The target was a bacterial gas vesicle protein. Its binding site ran along a β-strand and took in the preceding loop and part of a nearby helix.

Target sequence: MALKFAEAIKKARTELETIIGLELGSTISAHPDGDGWRVTLEAVEKKSIPDSMDILGIFEVNLDGNGDISEFNRVRMRKRIDMDENA

Starting binder, a 125-residue nanobody: QVQLQESGGGLVQPGGSLRLSCAASGFTFSSFSMSWVRQAPGEGREWVSYISRDGSTTYYADSVKGRFTIARDNVKNTLYLLMDSLKSDDTAVYYCARVLRISIDGEFRPYPSVWGQGTQVTVSS

Folding the sequences together gives this model.
Amino acid sequence: MALKFAEAIKKARTELETIIGLELGSTISAHPDGDGWRVTLEAVEKKSIPDSMDILGIFEVNLDGNGDISEFNRVRMRKRIDMDENA
Amino acid sequence: QVQLQESGGGLVQPGGSLRLSCAASGFTFSSFSMSWVRQAPGEGREWVSYISRDGSTTYYADSVKGRFTIARDNVKNTLYLLMDSLKSDDTAVYYCARVLRISIDGEFRPYPSVWGQGTQVTVSS
């Protein structure tokens, strides 16, 4: 594993923002995955008035050991005011 | 730096065979799906074939199915396209592409995000 935790988050945020062109929100989690990382991020899909009604996309981003994104997946969407879904 | 270098193109008669190679560097080759894409003179790009990261899954455009074989060697970081029974319609510049896998709301789509410079294949009698 070539990247540290903070580096993985930074690379995932920078690379994803460039690819999808959306304003990023919070980093939800980051976990090692093989030689790379799986980082979960929020991005603003649609701005609303008020901001509490913004629509956020929740993205899982797979990084390889060099920090290149090999795959990303929008796994769900939520309003900013809503809590993350719990089972 | 990410680089993809195609080779093996050339002039061949109809019915002939060629093997294209694509040498990959600057990234973890085994972590990416790969594709071949071609562009004939005056035409748009046409997807030719796709191979999964470990090589276990392959797909082909209908126009080349049964005649072309995609393969990869993750030890040598090389992608291949074996072309048999070549026709004049196969004349094109052939590009190697690194694929970004994108899934939105369960819809999966391969997206070629990095390209080589291409190798010319000319099929002429």
């Amino acid at each position: 594993m070539a990247l540290k935790f903070a580096e993985a988050i930074k690379k995932a945020r920078t690379e994803l923002e460039t690819i999808i062109g959306l304003e990023l929100g919070s980093t939800i989690s980051a976990h090692p995955d093989g030689d790379g990382w799986r980082v979960t991020l929020e991005a603003v899909e649609k701005k609303s008035i008020p901001d509490s009604m913004d629509i956020l996309g929740i993205f899982e981003v797979n990084l390889d050991g060099n920090g290149d994104i090999s795959e990303f997946n929008r796994v769900r969407m939520r309003k900013r005011i809503d809590m993350d879904e719990n089972a | 730096q990410v680089q993809l270098q195609e080779s093996g193109g050339g002039l061949v008669q109809p019915g002939g065979s060629l093997r294209l190679s694509c040498a990959a560097s600057g990234f973890t080759f085994s972590s990416f799906s790969m594709s071949w894409v071609r562009q004939a003179p005056g035409e748009g790009r046409e997807w030719v074939s796709y191979i999964s990261r470990d090589g276990s899954t392959t797909y082909y455009a209908d126009s080349v199915k049964g005649r072309f074989t995609i393969a990869r060697d993750n030890v040598k970081n090389t992608l291949y396209l074996l072309m048999d029974s070549l026709k004049s319609d196969d004349t094109a510049v052939y590009y190697c592409a690194r694929v970004l896998r994108i899934s939105i709301d369960g819809e999966f789509r391969p997206y070629p995000s990095v390209w080589g410079q291409g190798t010319q294949v000319t099929v002429s009698s």

All structures and binding effects described here were computed rather than measured. Residues are numbered sequentially along each chain, without an antibody scheme.

In the starting model, CDR3 residues R101 and S103 formed backbone hydrogen bonds with target S70, F72 and R74. Binder R98, R101 and D105 made salt bridges to target D68, E71 and R74, respectively, while CDR1 lay against the target loop around D64.

The complex with the T28K mutant was predicted to be less tight than that with its parent, the starting design. T28 in CDR1 had rested against target D64. A lysine might seem suited to that acidic neighbour, but the mutant could not be placed reliably, and the loss went unexplained.

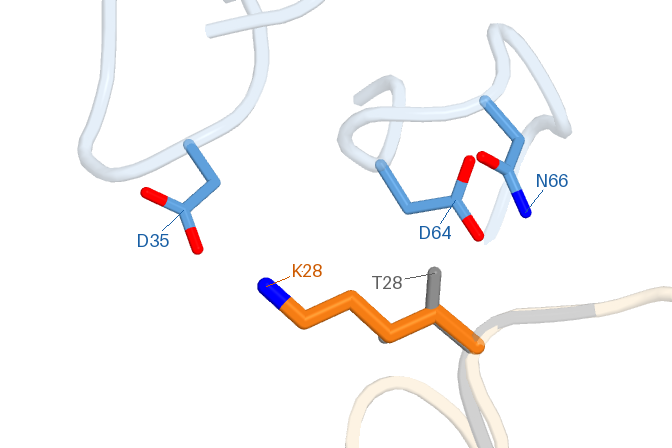
T28K overlaid on the parent's pose near target D35, D64 and N66, with the old side chain gray, the new one orange and target residues blue. Here and below, any dashes link polar atoms that lie close in one sampled model; only those that persist from model to model count as bonds in the text.

The L100E/S103A mutant showed poorer predicted binding. In CDR3, L100 had contacted target I19 and I69 through F72, and S103 had hydrogen-bonded to target N73. No dependable pose emerged. Placing a charge among hydrophobic groups was a plausible cost, although it could not be separated from removal of the serine hydroxyl.

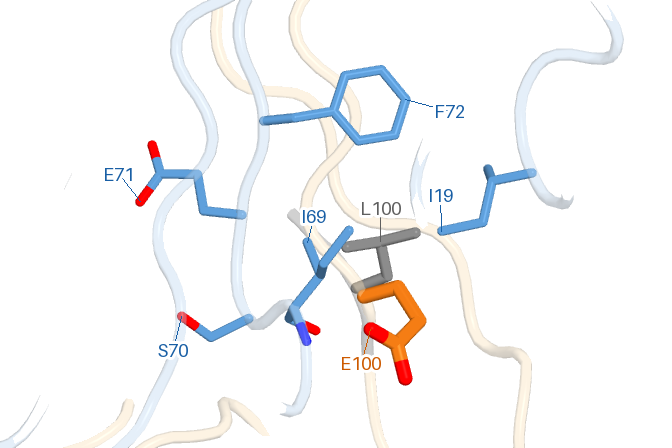
L100E overlaid on the parent's pose, with target I19 and I69 through F72.

The R101Y mutant was a weaker binder than the parent in the predictions. Besides pairing with the target backbone, R101 had formed a salt bridge with target E71. Tyrosine cannot supply that charge, which may explain the decline, though its own contacts were uncertain.

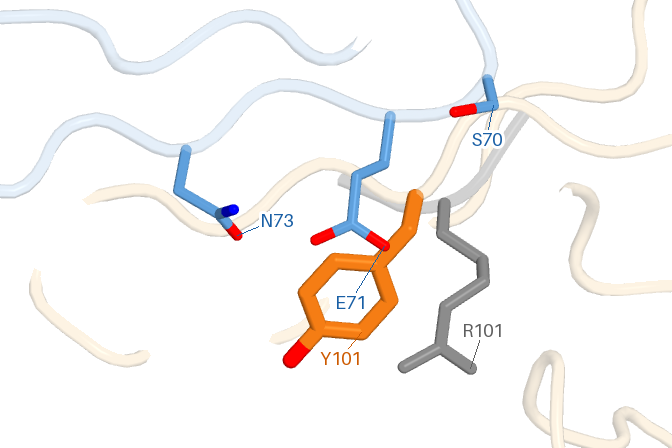
R101Y beside target S70, E71 and N73.

Following F27I/S103E, the modelled complex showed impaired binding and no well-defined arrangement. F27 in CDR1 had only grazed target N66 and D68, whereas S103 sat within the paired strand. A longer, charged side chain may have fitted poorly beside target N73, but either substitution could have been responsible.

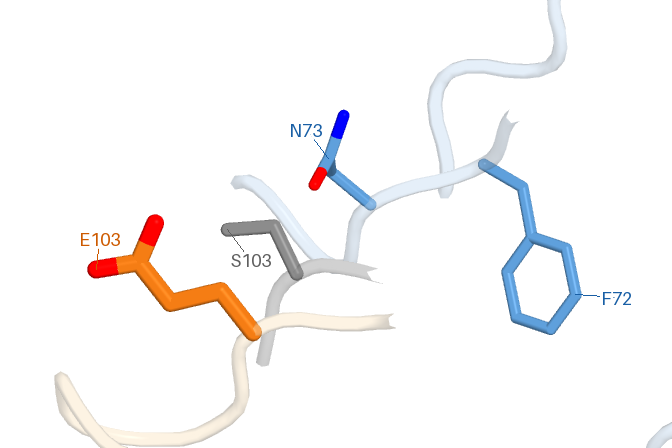
S103E beside target F72 and N73.

The target and the T28S/F32Y mutant were predicted to associate less tightly than the parent pair. Both CDR1 residues had touched target D64, and F32 also met D68, I69 and S70. The substitutions removed a methyl group and added a ring hydroxyl, but the unreliable model did not reveal what either did.

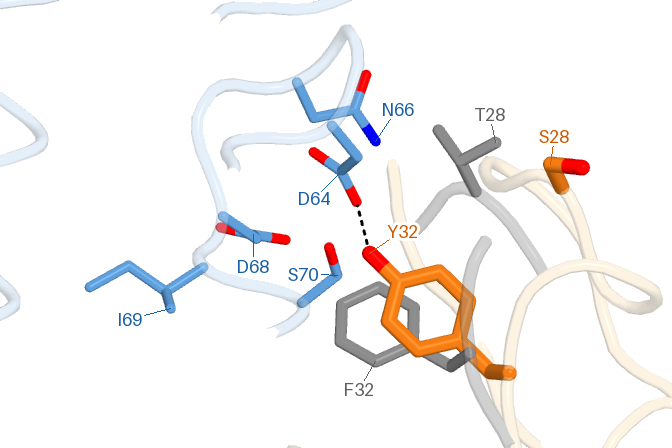
T28S/F32Y with target D64, N66, D68, I69 and S70.

The S103G/I104S mutant showed poorer computed binding, and its placement was uncertain. In the parent, these CDR3 residues lay against target N73 and R74, respectively. Trimming both side chains may have reduced packing and loosened the strand, since glycine is flexible and isoleucine favors an extended backbone.

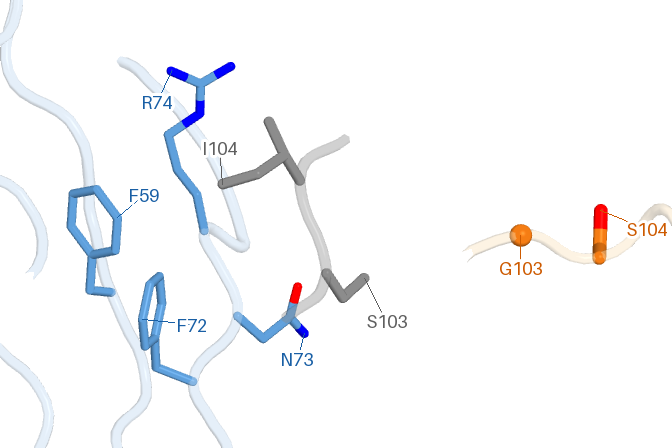
S103G/I104S overlaid on the parent's pose, with target F59, F72, N73 and R74.

The I102V/P112V mutant was predicted to be a weaker binder than the parent. I102 had leaned on target F72, while P112, later in CDR3, had no persistent target contact. Shorter reach toward the ring or loss of proline's rigidity could have contributed; no trustworthy pose distinguished them.

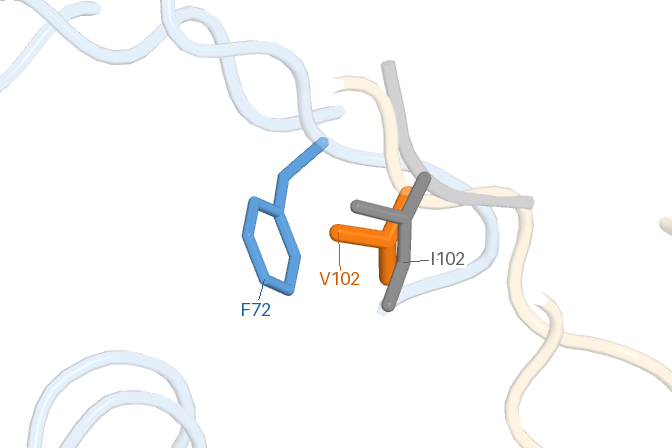
I102V beside target F72.

Following L100Y, predicted binding was impaired. The binder's leucine had occupied the hydrophobic patch formed by target I19, I69 and F72. Tyrosine may have been too bulky or polar there, although its position could not be established.

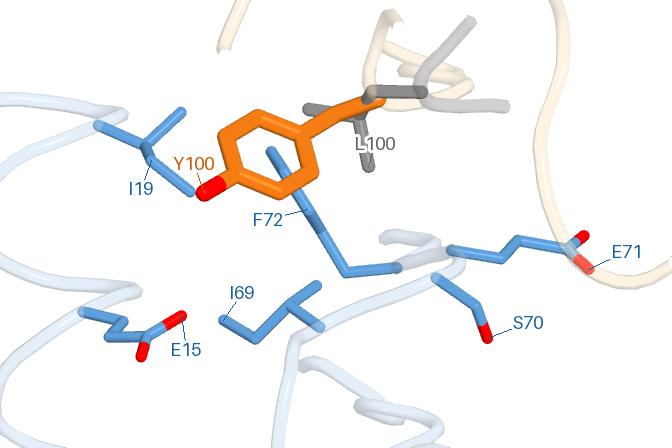
L100Y with target E15, I19 and I69 through F72.

The complex with the S103T mutant was computed to be tighter than the parent's. Threonine kept the backbone bonds to target F72 and R74 and still touched N73, though without the hydrogen bond to it. Binder D105 gained a backbone bond to target R74. The β-branched side chain may have steadied the strand in this background. This mutant became the parent.

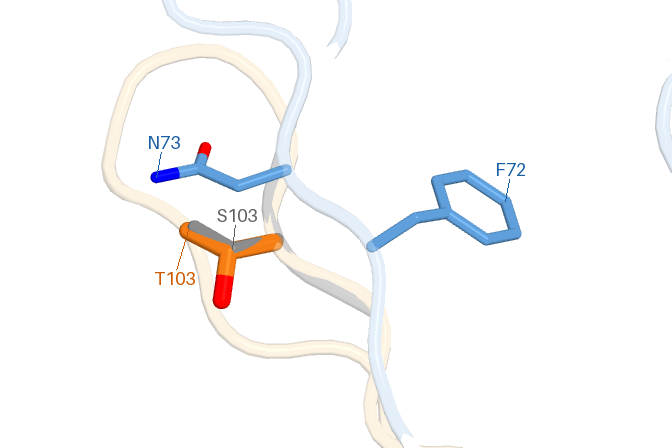
S103T beside target F72 and N73.

The F27M/V99L mutant showed far poorer predicted binding and could not be positioned with confidence. F27 had only brushed target N66 and D68, as V99 in CDR3 had target S70. Such marginal contacts did not explain so large a loss; one or both residues may instead have supported the binder's loops.

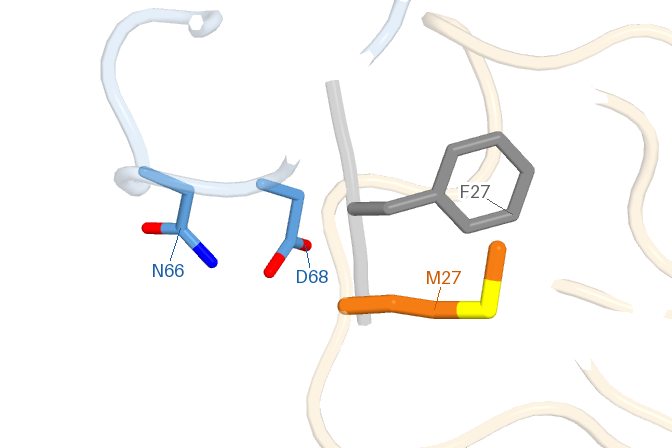
F27M near target N66 and D68.

The F32Y/L100I mutant was modelled as a stronger binder than the parent. Y32 gave up contact with target I69, kept S70, and both touched and hydrogen-bonded to D64. I100 contacted only target I69 and F72, a narrower footprint than leucine's. Elsewhere, binder Y111 met target I19, the binder's G26 backbone and T103 hydrogen-bonded to target N66 and N73, respectively, and binder D105 lost its backbone bond.

A tyrosine hydroxyl suits an aspartate partner, but neither substitution was tested alone, and F32Y had earlier accompanied a loss when paired with T28S. Both F32Y and L100I were carried forward.

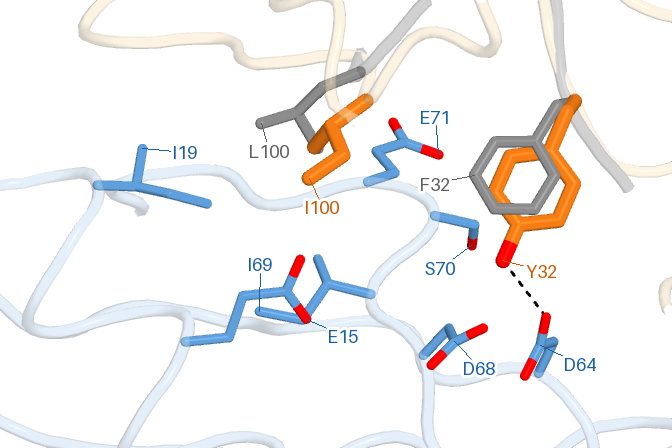
F32Y/L100I with target residues including I19, D64, I69 and S70.

Following I100S, the complex showed greatly impaired predicted binding and lacked a reliable pose. Small, polar serine was unlikely to replace isoleucine's packing against target I69 and F72. Together with the glutamate and tyrosine mutants, this suggested that binder position 100 needed a medium-sized aliphatic side chain.

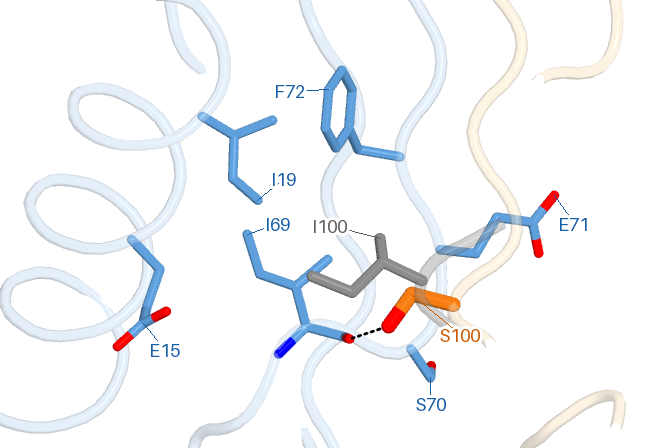
I100S with target E15, I19 and I69 through F72.

The target was predicted to hold the F29L/Y111L mutant more tightly than it held the parent. Position 29 in CDR1 made no consistent target contact before or after, and L111 in CDR3 only skimmed target I19, against which tyrosine had packed. The contacts did not account for the gain. Both substitutions were retained.

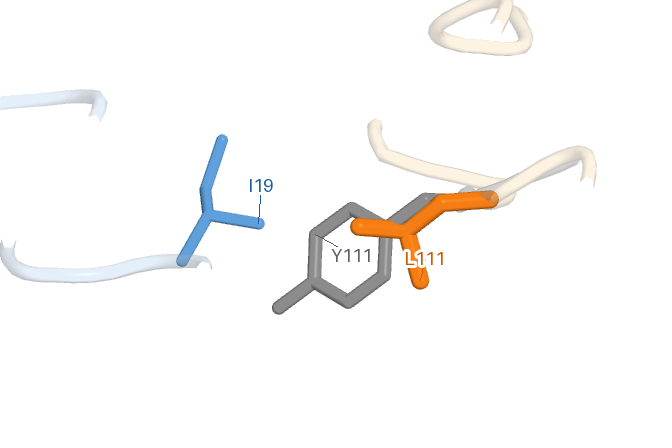
Y111L beside target I19.

The Y32S/T103R mutant showed much poorer computed binding. S32 lost tyrosine's hydrogen bond to target D64 and its packing against D64 and S70. R103 preserved the backbone pairing but no longer hydrogen-bonded to target N73. Binder R101 also lost its salt bridge to target E71, and new links from binder R53 to target S70 and binder R98 to target D64 apparently did not compensate. Losing the ring was a plausible cause, but was not isolated.

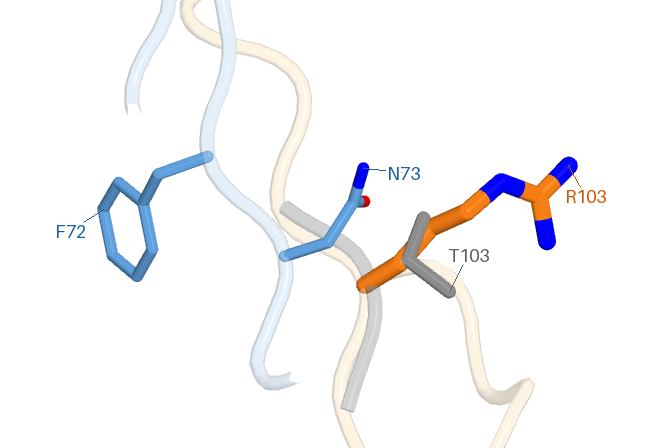
T103R beside target F72 and N73.

The T103S mutant was about equal to the parent in predicted binding. Serine kept the backbone bonds to target F72 and R74 and touched N73 without hydrogen-bonding to it. Threonine's earlier advantage thus seemed to depend on the surrounding sequence, and the N73 bond did not track the outcomes. The parent kept T103.

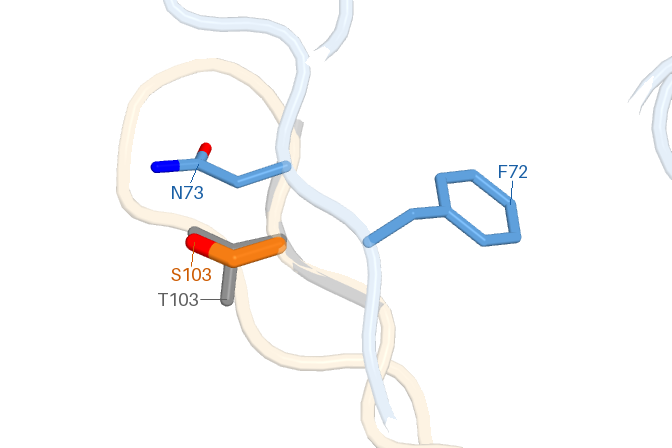
T103S beside target F72 and N73.

Following S33L, the modelled complex showed improved binding. Neither serine nor leucine at this CDR1 position made lasting contact with the target, so the contacts offered no explanation. Leucine may have helped to organize the binder around neighbouring Y32. The substitution was kept.

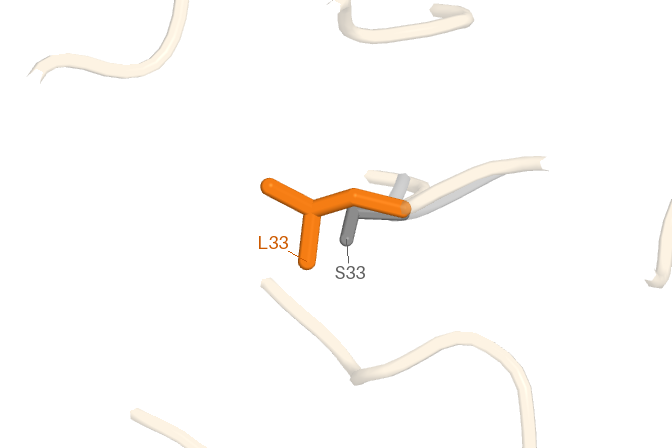
S33L, with no target residue close enough to be drawn.

The best design overall was F29L/F32Y/S33L/L100I/S103T/Y111L. It was predicted to bind far better than the starting nanobody, and its interface was modelled with confidence.

Final sequence: QVQLQESGGGLVQPGGSLRLSCAASGFTLSSYLMSWVRQAPGEGREWVSYISRDGSTTYYADSVKGRFTIARDNVKNTLYLLMDSLKSDDTAVYYCARVIRITIDGEFRPLPSVWGQGTQVTVSS

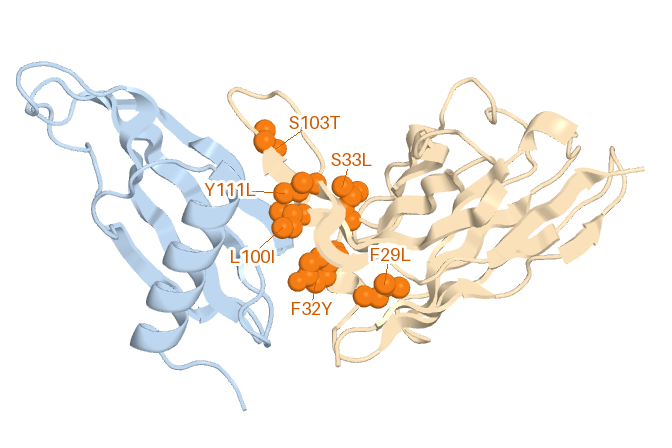
The final complex, with the target pale blue, the binder pale orange and side chains that differ from the start as orange spheres.

Overall, the predictions favored a binder whose CDR3 paired with the target strand from S70 to R74 through the backbone of positions 101 and 103. Position 103 suited threonine or serine. Position 100 suited isoleucine or leucine against target I69 and F72, and isoleucines at 102 and 104 covered target F72 and R74. Complementary charges flanked the pairing, with binder R98 facing target D68, binder R53 and R101 facing target E71, and binder D105 facing target R74. In CDR1, the favored design presented Y32 to target D64 and the G26 backbone to target N66. Leucines at binder positions 29, 33 and 111 accompanied gains despite little or no target contact.

The predictions argued against serine or tyrosine at binder position 100, tyrosine in place of R101, and lysine at 28. Less certainly, because these came in pairs, they also disfavored a charge at 100 or 103, removing the ring at 32, trimming positions 102 to 104, and altering F27, V99 or P112.